# Nanobody design against an Acinetobacter CdiI domain protein

The target is a CdiI immunity protein domain-containing protein from Acinetobacter.

Target sequence: MQDWEYEVADPSRIDEFMHVYLSNELNDDEKFALMETLLQSFEESSKILGSDQQWMAILQILQDNLDIHATTICYWACGNSAYNLCWRITPYLRKIKLRNHLKITQ

Starting nanobody, numbered sequentially along the chain: QVQLVESGGALVQPGGSLRLSCAASGFTVSDKSLRWYRQAPGKEREWVAGMYDLFNVISYEDSVKGRFTISRDDARNTVYLQMNSLKPEDTAVYYCNVIDGREYWGQGTQVTVSS

Structure prediction before any mutation:
Amino acid sequence: MQDWEYEVADPSRIDEFMHVYLSNELNDDEKFALMETLLQSFEESSKILGSDQQWMAILQILQDNLDIHATTICYWACGNSAYNLCWRITPYLRKIKLRNHLKITQ
Amino acid sequence: QVQLVESGGALVQPGGSLRLSCAASGFTVSDKSLRWYRQAPGKEREWVAGMYDLFNVISYEDSVKGRFTISRDDARNTVYLQMNSLKPEDTAVYYCNVIDGREYWGQGTQVTVSS
Repeated sequence: MQDWEYEVADPSRIDEFMHVYLSNELNDDEKFALMETLLQSFEESSKILGSDQQWMAILQILQDNLDIHATTICYWACGNSAYNLCWRITPYLRKIKLRNHLKITQ
Repeated sequence: QVQLVESGGALVQPGGSLRLSCAASGFTVSDKSLRWYRQAPGKEREWVAGMYDLFNVISYEDSVKGRFTISRDDARNTVYLQMNSLKPEDTAVYYCNVIDGREYWGQGTQVTVSS
């Protein structure tokens, strides 16, 4: 996946990125790449994640598409590190990782 | 196959109440992100309320907080939107929405708030 118009994180473009993802016009590699962009965009944003409906939609997409996103979920879940050493999105991704018994792929 | 069927839309006077229903089939409502949207004539479809079971989160668009309540009945596999203190600006087609691998929509139900 190279020189793709959706590879740079941008909190102001989250609505656009979500629309593209949900269009069902992407293949699995493009879904993987766009989700990386979406997660980084949310991490950089000032959104209050616990009340953000788009963030909740992202979490459902991750839960529904583990075959595509397992590695990404495990990365952002930040192992077993204390949350203050990790990302803002980590508590949410760690819950998905633990709920689904995901582990780091070798 | 996933299906969502909304009902309960009606004409009501300002200050009135309505309860919308969204009957789901092809998935279990307790496992999914369930949302209500609305679309007024000439406007973009807008999110109204959401229930996200994975994180036990319920949230509302600011203009409906305190007036609308989303809920579900797991035994009937149905999602509800209780709408109280209705205002003319609540006039719209209301849509139920679920994400289950991808996004699914119902056909919508018309709510009209007019004196």

All structures and binding effects here are computed rather than measured, and may be mistaken.

## Step 1

The binder takes two edits, Ser33 to Leu in CDR1 and Tyr52 to Phe in CDR2. The serine touches target Gln60, and the tyrosine rests on target Met56. In the prediction, the pair seems to help binding, and both enter the working design.

Leu33 adds target Met56 and Ala57, while Phe52 adds target Leu59 and Gln60. Nonpolar side chains probably suit this largely hydrophobic helical patch, though neither edit can be credited alone.

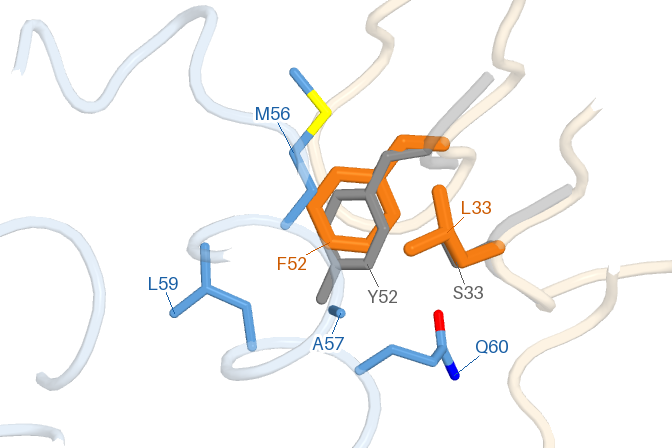
Ser33 to Leu and Tyr52 to Phe, with old side chains gray, new ones orange, and target Met56, Ala57, Leu59 and Gln60 blue. The close-ups each come from a single predicted structure, whose polar contacts are dashed; the text counts only contacts that most of the models share.

## Step 2

Binder Leu33, lying against target Met56, Ala57 and Gln60, changes to Val. The edit is predicted to make the binder less potent than the working design, so leucine stays.

Val33 keeps the other contacts but misses Ala57. The shorter side chain probably covers the helix less fully.

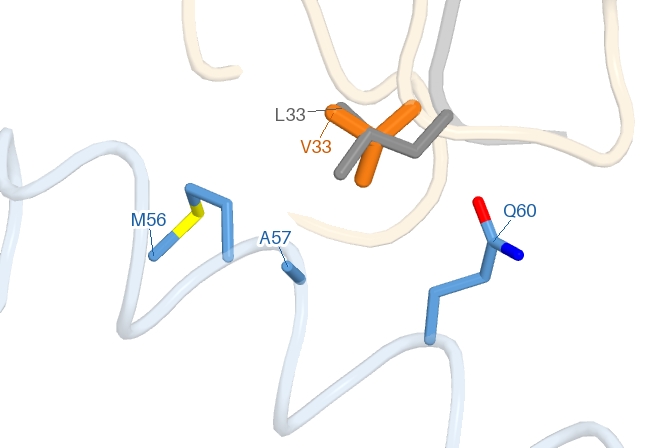
Leu33 to Val beside target Met56, Ala57 and Gln60.

## Step 3

Arg102 to Asn alters a CDR3 residue that leans on Asn24 in a target loop. This variant is a stronger predicted binder and becomes the working design.

Asn102 hydrogen-bonds to Asn24, suggesting that a short amide pairs better here than a long, charged side chain.

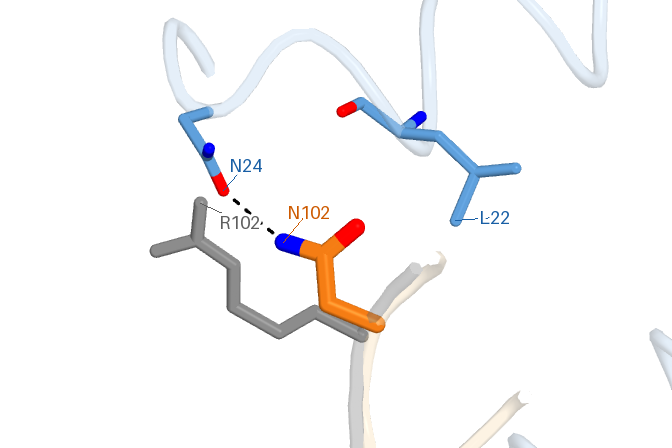
Arg102 to Asn near target Leu22 and Asn24.

## Step 4

Ser59 to Ile replaces a CDR2 residue that only grazes target Gln53. With this edit, modelled binding appears diminished, and serine is retained.

Ile59 meets target Ser51, while binder Leu54 loses target Ile96. The added bulk may shift CDR2 unfavorably.

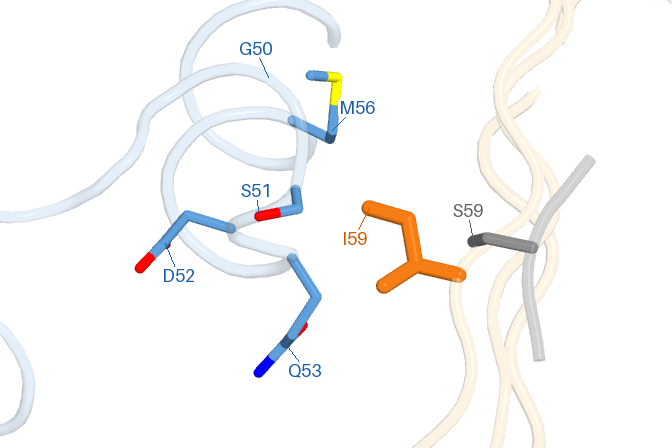
Ser59 to Ile with target Ser51, Gln53 and Met56.

## Step 5

Binder edits Arg35 to Leu and Asn102 to Ser come together. The arginine hydrogen-bonds to the backbone of target Gln53, and the asparagine to target Asn24. According to the model, the pair likely diminishes binding greatly, and neither is kept.

Leu35 finds no lasting partner, and Ser102 hardly reaches Asn24. Either lost hydrogen bond could contribute.

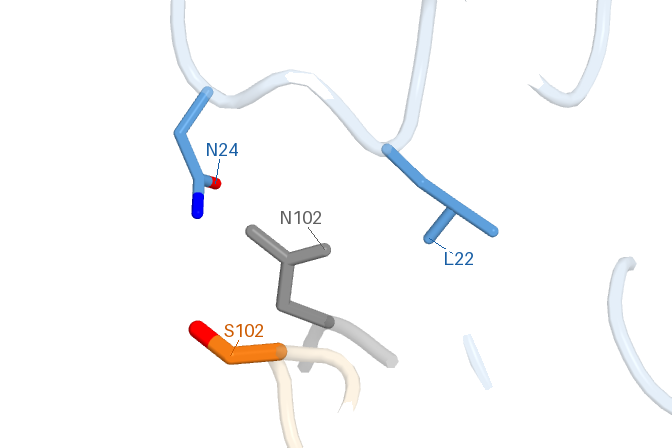
Asn102 to Ser near target Leu22 and Asn24.

## Step 6

Gly50 to Phe adds a ring at a binder CDR2 position with no consistent target contact. The edit seems to help predicted binding and joins the working design.

Phe50 lies against target Ser51, Gln53 and Met56, probably filling vacant space. Target Gln53 now hydrogen-bonds through its side chain to binder Arg35 and Tyr37, giving up its bond to Trp47. Binder Lys32 gains a salt bridge with target Asp64.

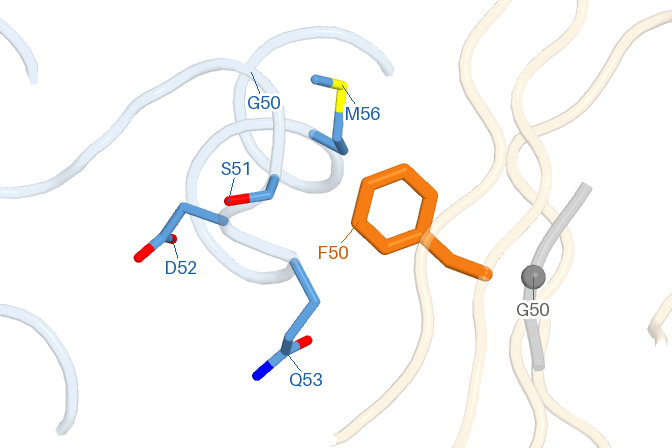
Binder Gly50 to Phe beside target Ser51, Gln53 and Met56.

## Step 7

The binder takes Leu33 to Asn and Phe50 to Gly. The leucine covers target Met56 and Ala57, and the ring covers target Ser51, Gln53 and Met56. Together the edits are expected to leave the binder far less potent, and both are dropped.

The variant cannot be placed reliably on the target. Since glycine was tolerated earlier alongside Leu33, the polar Asn33 probably contributes.

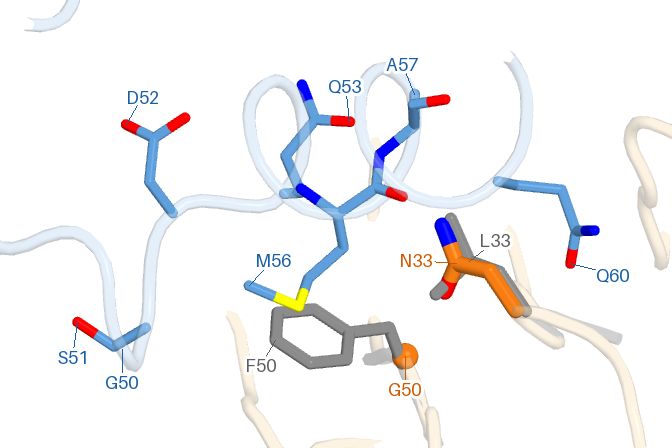
Leu33 to Asn and Phe50 to Gly with target Ser51, Gln53, Met56, Ala57 and Gln60.

## Step 8

Phe55 to Thr replaces a CDR2 ring nestled among target Leu59, Tyr92, Lys95 and Ile96. The variant is a weaker predicted binder, so phenylalanine remains.

Thr55 touches only target Met56 and Tyr92. It seems too small and polar for this mostly nonpolar site between helices, and a new salt bridge from binder Asp53 to target Arg99 apparently cannot compensate.

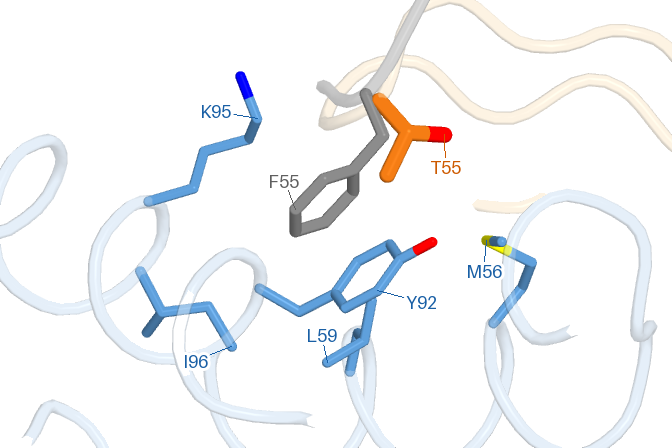
Phe55 to Thr among target Met56, Leu59, Tyr92, Lys95 and Ile96.

## Step 9

Binder Phe50, spanning target Ser51, Gln53 and Met56, changes to Ile. With isoleucine present, computed binding appears reduced, and the edit is discarded.

Ile50 reaches only Met56, and the bonds from binder Lys32 and Tyr37 disappear. Hydrophobicity without the ring's breadth seems insufficient.

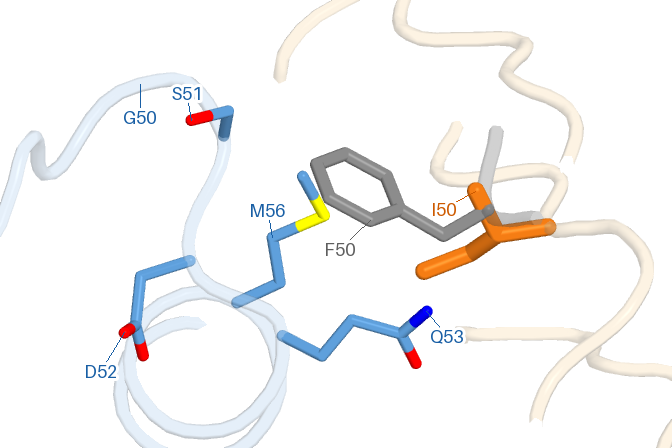
Phe50 to Ile beside target Ser51, Gln53 and Met56.

## Step 10

Binder edits Lys32 to His and Phe50 to Val are combined. The lysine pairs with target Asp64, and the ring contacts target Ser51, Gln53 and Met56. The model indicates that binding likely weakens, so the working design stands.

His32 rests on target Gln60 without the salt bridge, and Val50 retains only Met56. Lost charge pairing and reduced coverage may both matter.

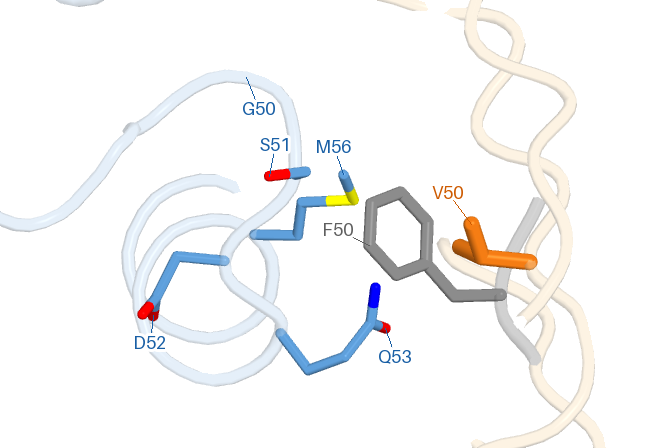
Phe50 to Val beside target Ser51, Gln53 and Met56.

## Step 11

Arg35 to Tyr exchanges a CDR1 residue that hydrogen-bonds to target Gln53. This seems to hurt predicted binding severely, and arginine stays.

Tyr35 presses against Gln53 and bonds to its backbone, while binder Ser59 and Glu103 lose target Ser51 and Leu22, respectively. A rigid ring may fit less easily than flexible arginine, but the contacts do not explain so large a drop.

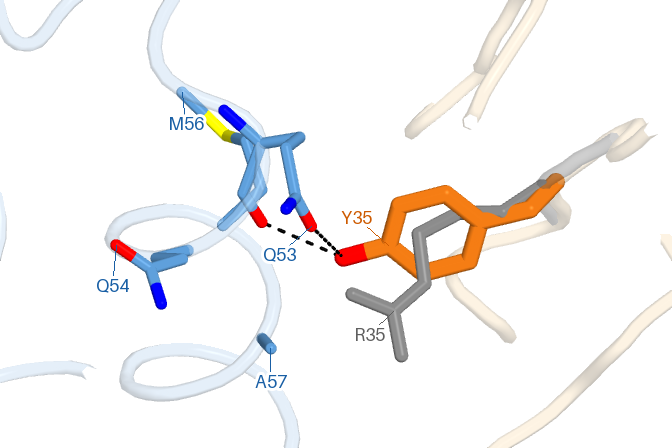
Arg35 to Tyr with target Gln53, Gln54, Met56 and Ala57.

## Step 12

CDR2 takes Phe52 to Asn and Leu54 to Gln. Phe52 sits on target Met56 and Gln60, while Leu54 touches target Arg99 and makes a backbone hydrogen bond to target Lys95. The pair is predicted to render the binder much less potent and is not carried forward.

Gln54 adds hydrogen bonds to Arg99, but Asn52 only skims the helix, and the salt bridge to target Asp64 is lost. The new polar contacts probably cannot offset these losses.

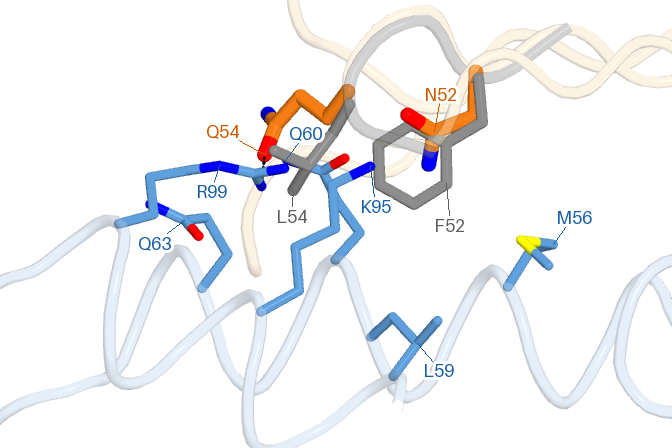
Phe52 to Asn and Leu54 to Gln with target Met56, Gln60, Lys95 and Arg99.

## Step 13

Arg35 to Glu and Phe52 to His alter the binder where it bonds to target Gln53 and covers target Met56 and Gln60. This variant is a far weaker binder in the prediction and is set aside.

No dependable bound arrangement emerges, so contacts offer no explanation. Charge reversal, a more polar ring, or both could be responsible.

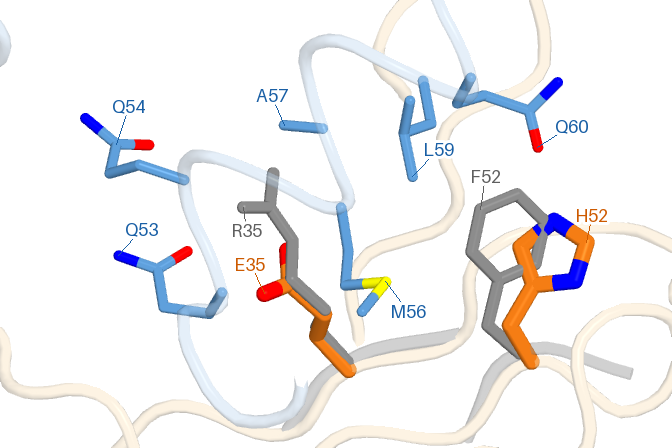
Arg35 to Glu and Phe52 to His, laid onto the working design's pose, near target Gln53, Met56 and Gln60.

## Step 14

Binder Leu33, on target Met56 and Ala57, again changes to Val, now with Phe50 and Asn102 in the binder. In this setting, modelled binding appears sharply diminished, and leucine is kept.

Val33 again misses Ala57. Binder Phe50 and Ser59 also lose target Ser51, and binder Tyr37 loses its bond to target Gln53. Leucine may support these neighboring contacts, which could explain the larger penalty.

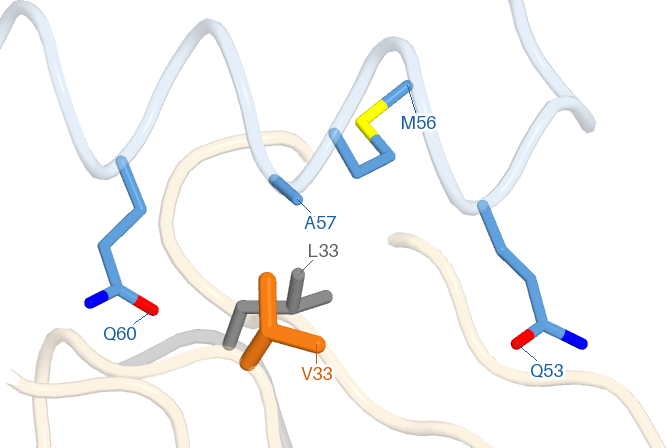
Leu33 to Val beside target Gln53, Met56, Ala57 and Gln60.

## Step 15

Binder Leu54, which contacts target Lys95 and Arg99, changes to Gln on its own. By the model's account, this likely has no appreciable effect on binding, and the working design keeps leucine.

Gln54 stays against Arg99 and trades the backbone bond to Lys95 for a hydrogen bond to target Gln63. This tolerance points to Phe52 to Asn as the main liability in step 12.

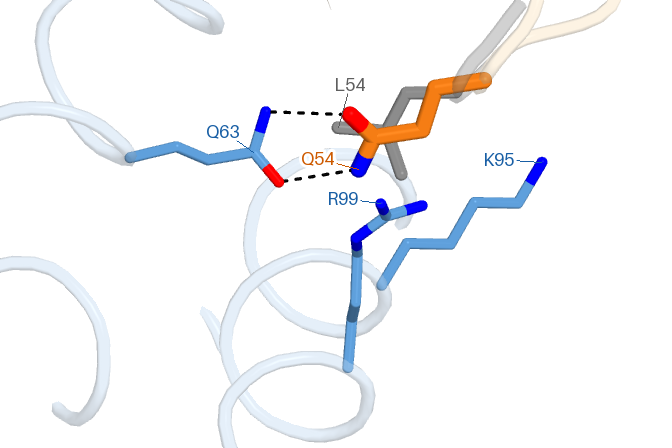
Leu54 to Gln among target Gln63, Lys95 and Arg99.

## Step 16

Asp31 to Ser changes a CDR1 residue that just brushes target Gln60. The edit seems to hurt computed binding and is not adopted.

Ser31 makes the same marginal contact, so the contacts leave this result unexplained.

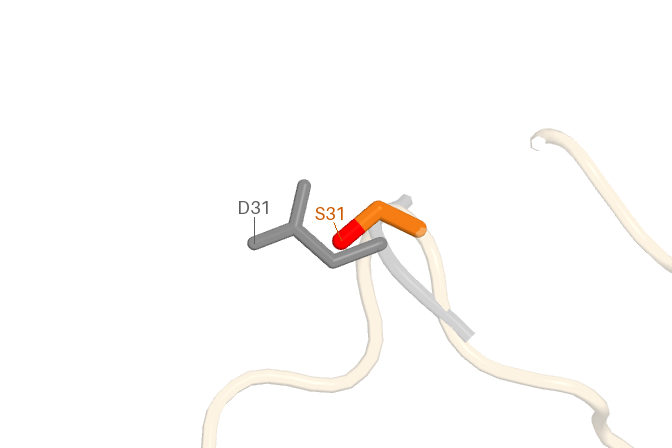
Asp31 to Ser, with no target residue near enough to be drawn.

## Step 17

Binder Phe52, resting on target Met56 and Gln60, changes to Leu. This is expected to make the binder less potent, so phenylalanine stays.

Leu52 touches the same residues, but binder Lys32, Ile99 and Asn102 lose their links to target Asp64, Ala57 and Asn24, respectively. The same losses occur in step 12, suggesting that the ring helps seat the other loops.

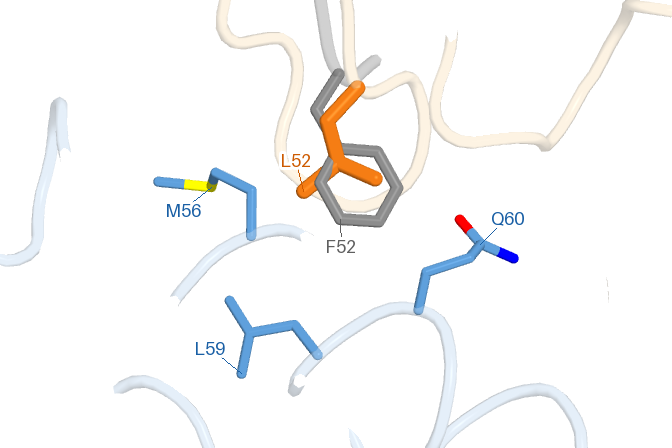
Phe52 to Leu beside target Met56, Leu59 and Gln60.

## Final design

The best design carries Ser33 to Leu, Gly50 to Phe, Tyr52 to Phe and Arg102 to Asn. It is predicted to bind far better than the starting nanobody, with a confidently modelled interface.

Final sequence: QVQLVESGGALVQPGGSLRLSCAASGFTVSDKLLRWYRQAPGKEREWVAFMFDLFNVISYEDSVKGRFTISRDDARNTVYLQMNSLKPEDTAVYYCNVIDGNEYWGQGTQVTVSS

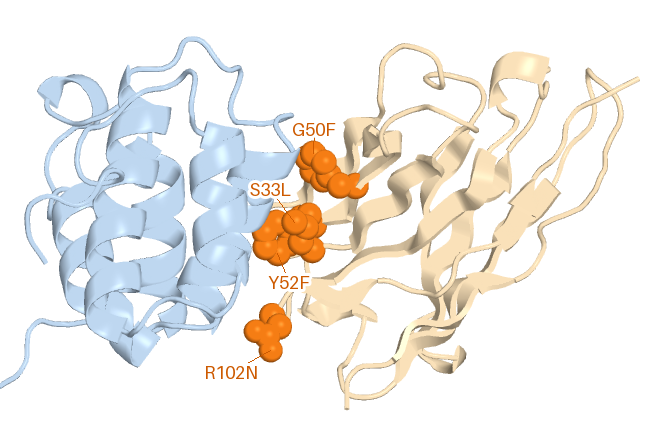
The final complex, with the target pale blue, the binder pale orange, and side chains that differ from the start as orange spheres.

## What the target wants from a binder

The predictions favor broad nonpolar coverage around target Met56, supplied by leucine at binder position 33 and phenylalanines at 50 and 52. Binder Phe55 extends that coverage to target Leu59, Tyr92, Lys95 and Ile96.

Around this core, they favor polar partners: binder Lys32 for target Asp64, binder Arg35 and Tyr37 for target Gln53, and binder Asn102 for target Asn24. Lys32 is never edited alone and Tyr37 not at all, so their roles rest mainly on modelled contacts. Binder position 54 accepts leucine or glutamine, while 31 prefers aspartate to serine for unclear reasons.

The predictions argue against smaller or more polar core side chains, replacing binder Arg35, and isoleucine at binder position 59.